Scientist: The surface this binder covers is a patch of helices and adjoining loops on a CdiI immunity protein domain-containing protein from Actinoplanes.

The target is: MDGRPAVERVADALLAALPDFDYVYSNNIEAYDRFSPGLFFWEVVQATVRSYLGDQDEPDWRSTLDFMESAVRSGSQDERKAVGFHFLWNLPNRGDPGHDLVGELGPELTRILTRMQHGQPVD

The starting 94-residue minibinder is: GPRRDPRVIAVDAFPLSPGEYLFKVTVTIDDVIVIVLIRYVEGEKPEFLEVMALRDDPKLPREGNKPLKLDPDILEDVREEVEEAVEEAVERLE

The predicted pose of the binder on its target:
Amino acid sequence: MDGRPAVERVADALLAALPDFDYVYSNNIEAYDRFSPGLFFWEVVQATVRSYLGDQDEPDWRSTLDFMESAVRSGSQDERKAVGFHFLWNLPNRGDPGHDLVGELGPELTRILTRMQHGQPVD
Amino acid sequence: GPRRDPRVIAVDAFPLSPGEYLFKVTVTIDDVIVIVLIRYVEGEKPEFLEVMALRDDPKLPREGNKPLKLDPDILEDVREEVEEAVEEAVERLE
Repeated sequence: MDGRPAVERVADALLAALPDFDYVYSNNIEAYDRFSPGLFFWEVVQATVRSYLGDQDEPDWRSTLDFMESAVRSGSQDERKAVGFHFLWNLPNRGDPGHDLVGELGPELTRILTRMQHGQPVD
Repeated sequence: GPRRDPRVIAVDAFPLSPGEYLFKVTVTIDDVIVIVLIRYVEGEKPEFLEVMALRDDPKLPREGNKPLKLDPDILEDVREEVEEAVEEAVERLE
């Protein structure tokens, strides 16, 4: 039953694969009385960056990047757009702590981010 | 007393299809970051999809930023600033 928006499908899959993100979901629901996908993935990025920098053990940044690579590889175009806009576009900018995480992206995530940086839609 | 106004600090336009964009507008008010998602279609009024606010608290790096609800008067000010920023950005997309 997948009439849900793509961003919600990706979020649900992430939570199933990496339940250490459950606190992000719970905080989101508590604050808004409904799920806010944009804020959810904003915190997913922040937690991933903190893990990369050694400031947070779980969720593990490698596991998160592996999930996102698999999601864009096997997902629909709308799911790739969701990952691009909600995860990749929120990664730290050049000069900010954690930007080197961009160098750890798998090939499909890198391809998508590169297209977005050149103003091209995610295909 | 003086009031702190929302300030747009980023406007990101993400093309979805010809003439259709998703805008992500980042606004700051003191230590609060507000992210506004807008769907824009040429010839139509911008559509607010989400308004997300969180407190950027450097004292709690392991817990992450906490979501919060904005005061309605502040939310209206944010909406006005975002609409202006999107209109300007749309003019540049030509």

Colleague: All structures here are predicted, and the binding outcomes are computed from them rather than measured.

Scientist: The starting binder has no reliable pose, so no contacts can be assigned. How does F14M+K24F, in its strands 1 and 2, compare in affinity?

Colleague: It is predicted to fall short. The mutant is also poorly placed, so contacts offer no explanation.

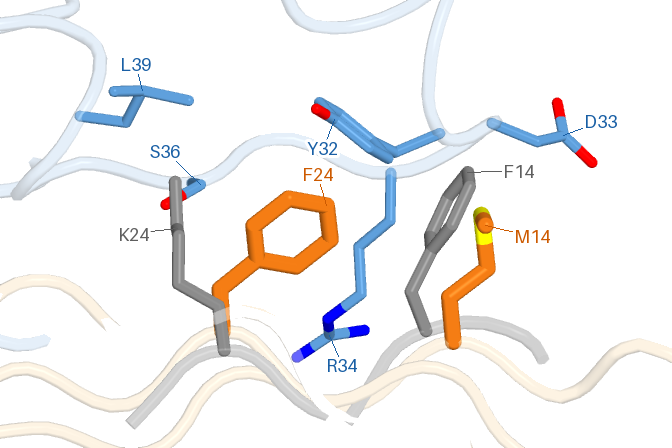
F14M+K24F near target Y32, S36 and L39, with old side chains gray, new ones orange and target residues blue. In every panel, a dashed line is a polar contact in that particular model; only those that persist from model to model count as bonds in the text.

Scientist: Does L16I+E50D+P67A, in strands 1, 4 and 5, weaken the interaction?

Colleague: Yes, the modelled interaction weakens, and the pose stays uncertain.

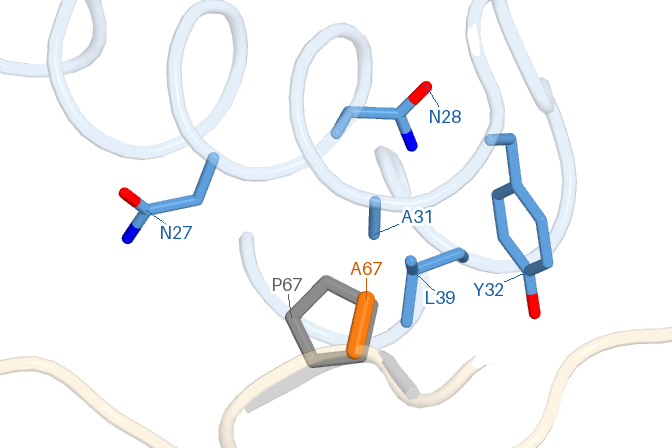
P67A near target A31, Y32 and L39.

Scientist: Is E50V+K66F+L68I, in strands 4 and 5 and a loop, an improvement or a regression?

Colleague: A predicted regression. Two charges give way to hydrophobic groups, but no definite pose emerges.

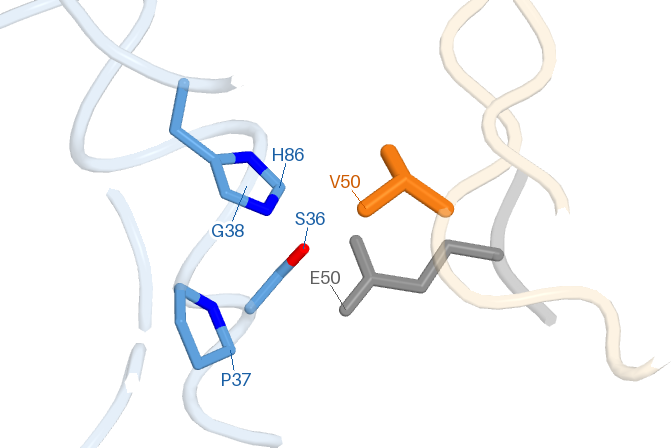
E50V near target S36, P37 and G38.

Scientist: Say we make R62A+L68K+A89K, at two loop sites and in the helix. Gain, loss or no real change?

Colleague: No real change is predicted, and placement remains unresolved. The starting design is still the incumbent.

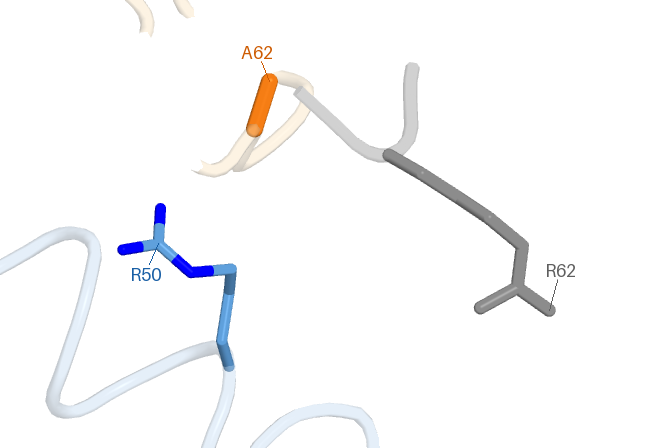
R62A near target R50.

Scientist: What does F14A+L16G, trimming two strand 1 side chains, do to binding strength?

Colleague: Computed strength decreases, with no dependable pose to show why.

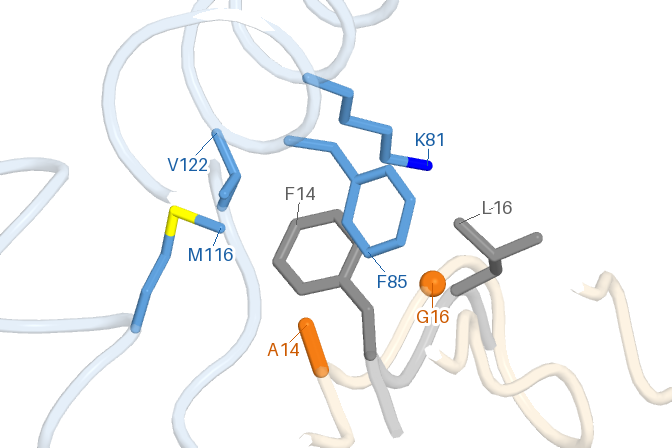
F14A+L16G near target K81, F85, M116 and V122.

Scientist: How does I33M+E63L+L70Y, in strand 3 and two loop positions, compare with the incumbent?

Colleague: It is predicted to outperform it by far, and becomes the incumbent. A clear pose appears: binder M33 rests on target W42, and binder L63 on target V49. Binder Y70 lies against target Y32 and shares a backbone hydrogen bond with target A31. Replacing a charge beside valine plausibly helps, but no mutation can be credited alone.

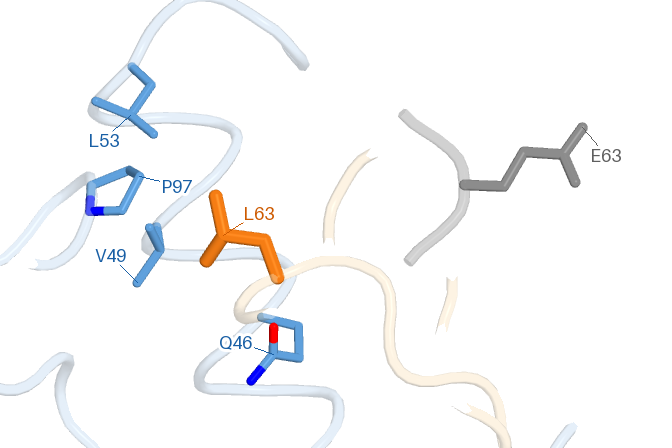
E63L near target Q46, V49 and L53.

Scientist: Here binder L16 hydrogen-bonds through its backbone to target K81, and binder E50 bonds to target S36 and the G38 backbone. Does L16M+E50M+Y70H, which also replaces that tyrosine, weaken the interaction?

Colleague: Yes, severely in the prediction, and the pose becomes unreliable. Methionine cannot reproduce glutamate's hydrogen bonds, which may be part of the cause.

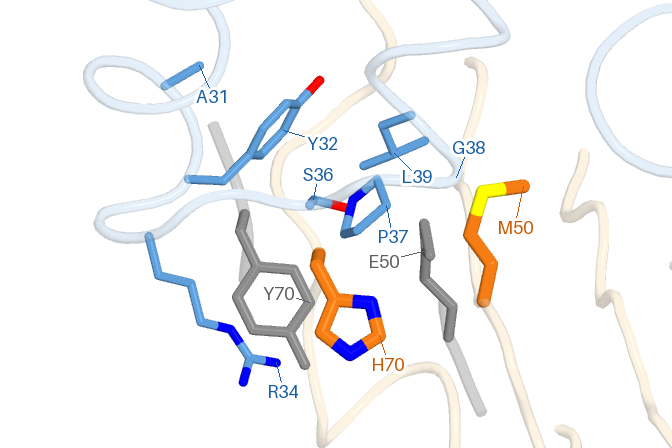
E50M+Y70H near target A31, Y32, S36 and G38.

Scientist: Binder K24 lies on target F85 and hydrogen-bonds to target N90, while binder R62 forms a salt bridge with target D96. Is K24M+R62T an improvement or a regression?

Colleague: A large predicted regression, leaving no trustworthy pose. Losing either polar link could be responsible.

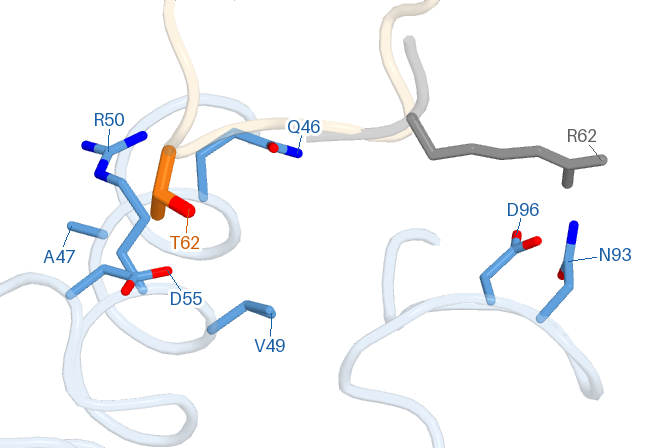
R62T near target R50, D55 and D96.

Scientist: Binder F14 nestles against target F85, M116 and V122, and binder L68 grazes target Y32. Say we change both, plus that lysine, with F14E+K24E+L68Y. Gain, loss or no real change?

Colleague: A heavy computed loss, and placement is again uncertain. Two carboxylates probably suit the nonpolar patch around target F85 poorly.

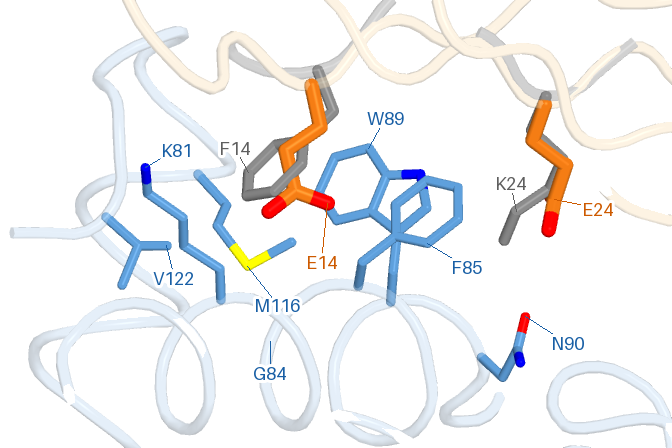
F14E+K24E near target F85, W89, N90 and M116.

Scientist: In strand 1, binder D12 brushes target W89, and binder P15 sits on target G119, Q120 and P121. Binder L63 meets target V49. How does D12N+P15K+L63M affect binding strength?

Colleague: Predicted strength increases, and all three mutations carry forward. Binder N12 settles against target W89, though binder K15 only skims the proline's former partners. Binder M63 contacts target V45, Q46, V49 and P92, with backbone hydrogen bonds to target W42 and Q46. Binder D57 also gains a salt bridge with target R50. Flexible methionine and a neutral neighbor for tryptophan may both contribute.

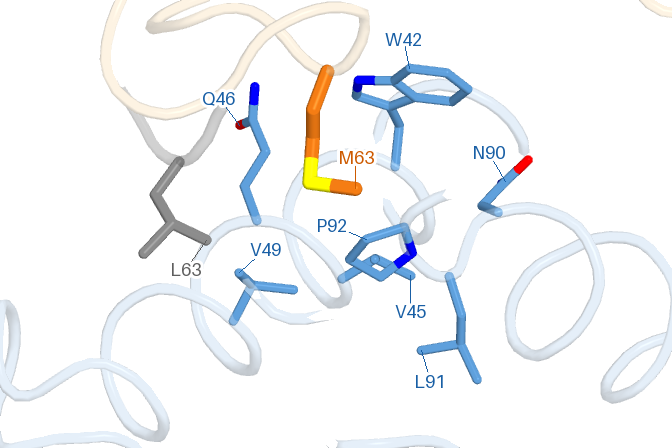
L63M near target W42, V45, Q46, V49 and P92.

Scientist: Binder I35, in strand 3, presses on target W42, and binder L68 grazes target A31 and Y32. How does I35V+L68Y compare with the incumbent?

Colleague: Its expected affinity falls far short. Neither new residue holds a steady contact, and other contacts with target W42 and R50 disappear. Valine may be too short to reach the tryptophan, though L68Y could share the blame.

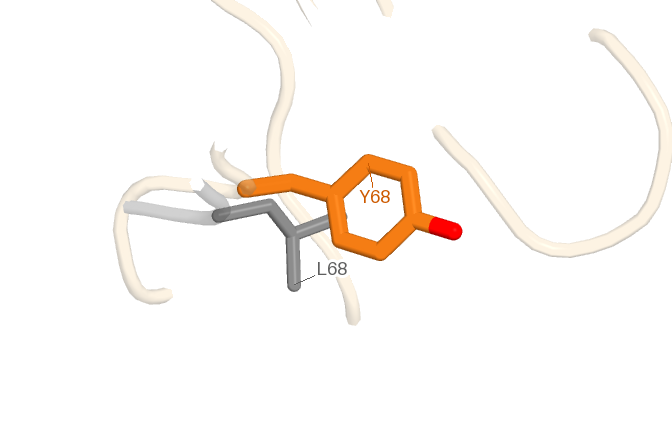
L68Y, with no target residue near enough to draw.

Scientist: Binder A13, in strand 1, lightly touches target W89, and binder L37, in strand 3, rests on target F85. Does A13P+L37H weaken the interaction?

Colleague: No, the modelled interaction tightens greatly, making this the incumbent. Binder P13 makes a backbone hydrogen bond to target W89, and binder H37 stays on target F85. Binder R62 gains target L53 and a salt bridge with target D55, while binder D57 loses its bridge. Proline may fix the backbone in a useful shape, but its effect is not separated from histidine's.

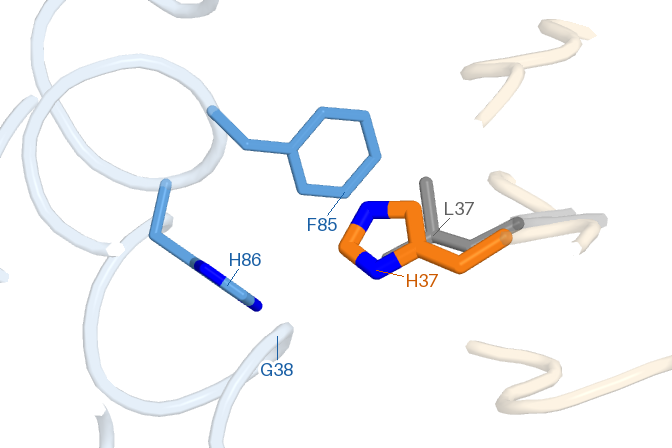
L37H near target G38, F85 and H86.

Scientist: Binder R62 also touches target P97, binder M63 now lies along target Q46, V49 and R50, and binder L54, in strand 4, meets target W42. Is L54I+R62T+M63Y an improvement or a regression?

Colleague: Neither; it is predicted to be on par, so the incumbent stays. Binder I54 keeps target W42, while binder T62 loses the salt bridge. Binder Y63 reaches target L53 and P97 and hydrogen-bonds to target D55, perhaps compensating by taking over arginine's partners.

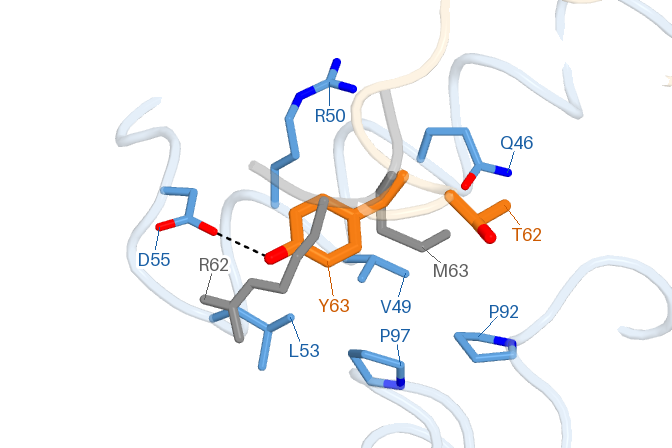
R62T+M63Y near target R50, L53, D55 and P97.

Scientist: Binder F23, in strand 2, only brushes target F85. Say we combine a change there with the same loop mutations, as F23V+R62T+M63Y. Gain, loss or no real change?

Colleague: A large predicted loss. Binder V23 still brushes target F85 and binder Y63 still bonds to target D55, but binder P13 loses its bond to target W89. Phenylalanine may support the binder's own fold, although this mutant also lacks L54I.

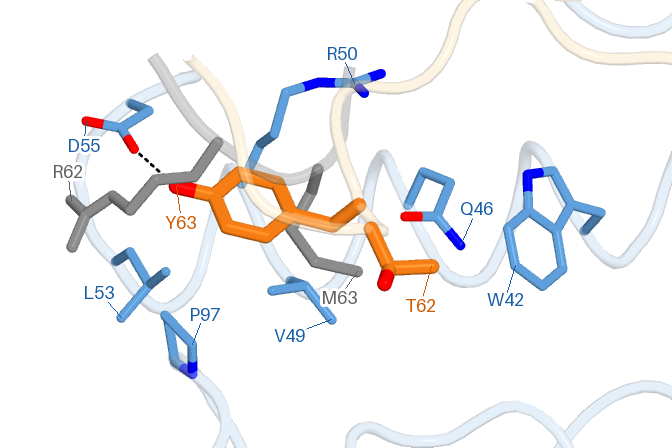
R62T+M63Y near target W42, Q46, L53 and D55.

Scientist: Binder M52, in strand 4, covers target G38 and L39. What does M52V+R62T, again replacing the bridging arginine, do to binding strength?

Colleague: Computed strength drops sharply. Binder V52 keeps both partners, but binder T62 has no lasting contact, and binder M63 slips off target Q46 and V49. The loop may need arginine when no tyrosine stands in, though the shorter valine could also matter.

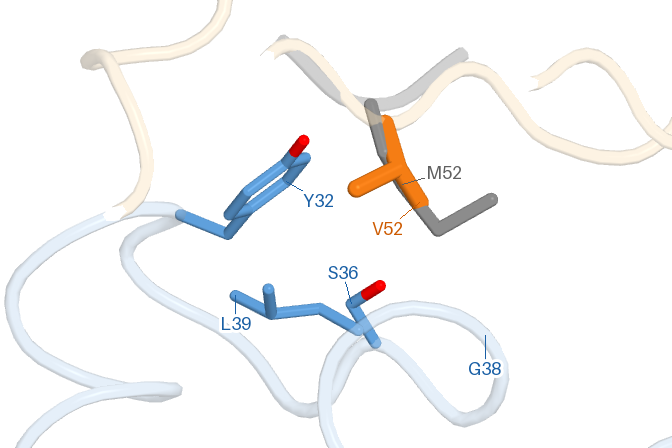
M52V near target Y32, G38 and L39.

Scientist: How does F23V+M63Y, changing those contacts with target F85 and V49 but keeping the arginine, compare with the incumbent?

Colleague: It falls far short in predicted affinity. Binder Y63 keeps only target Q46 and a backbone bond to target R50, and strand 1 loses contacts with target K81 and W89. Both mutants carrying F23V fare badly, which casts suspicion on it without isolating it.

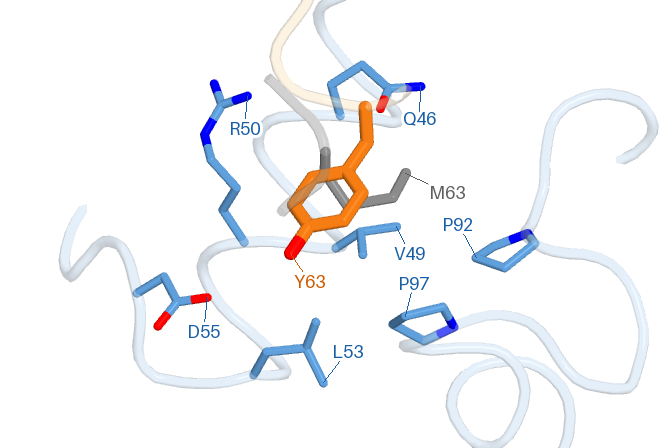
M63Y near target Q46, V49, R50 and L53.

Scientist: Which design comes out best overall?

Colleague: The one carrying D12N+A13P+P15K+I33M+L37H+E63M+L70Y. It has a confidently modelled interface and is predicted to bind far better than the start.

Its sequence is: GPRRDPRVIAVNPFKLSPGEYLFKVTVTIDDVMVIVHIRYVEGEKPEFLEVMALRDDPKLPRMGNKPLKYDPDILEDVREEVEEAVEEAVERLE

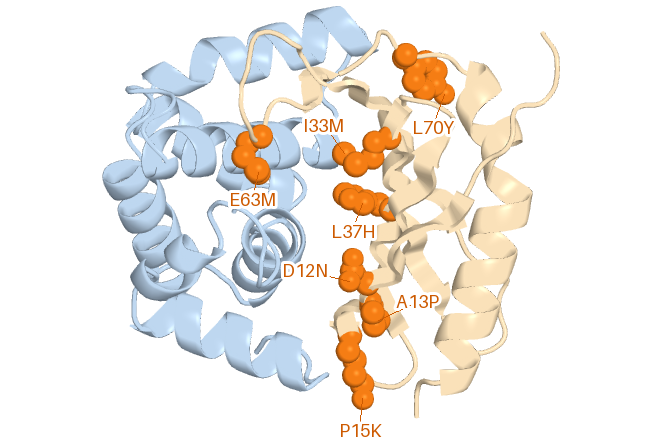
The final complex, with the target pale blue, the binder pale orange and side chains that differ from the start as orange spheres.

Scientist: What does this target want from a binder?

Colleague: The predictions favor covering its aromatic residues with mostly nonpolar groups: binder F14 on target F85 and W89, binder M33, I35 and L54 around target W42, and binder Y70 on target Y32. They also favor an uncharged side chain such as binder M63 against target V49, and the binder pair P13 and H37 beside target W89 and F85.

Around that packing, they favor long polar side chains with matching partners: binder K24 for target N90, binder E50 for target S36 and G38, and binder R62 for target D55.

They disfavor acids at binder positions 14 and 24, shrinking positions 23, 35 or 52 to valine, tyrosine at 68, and removing polar links without a substitute. Every mutation comes in combination with others, so each of these preferences remains an inference.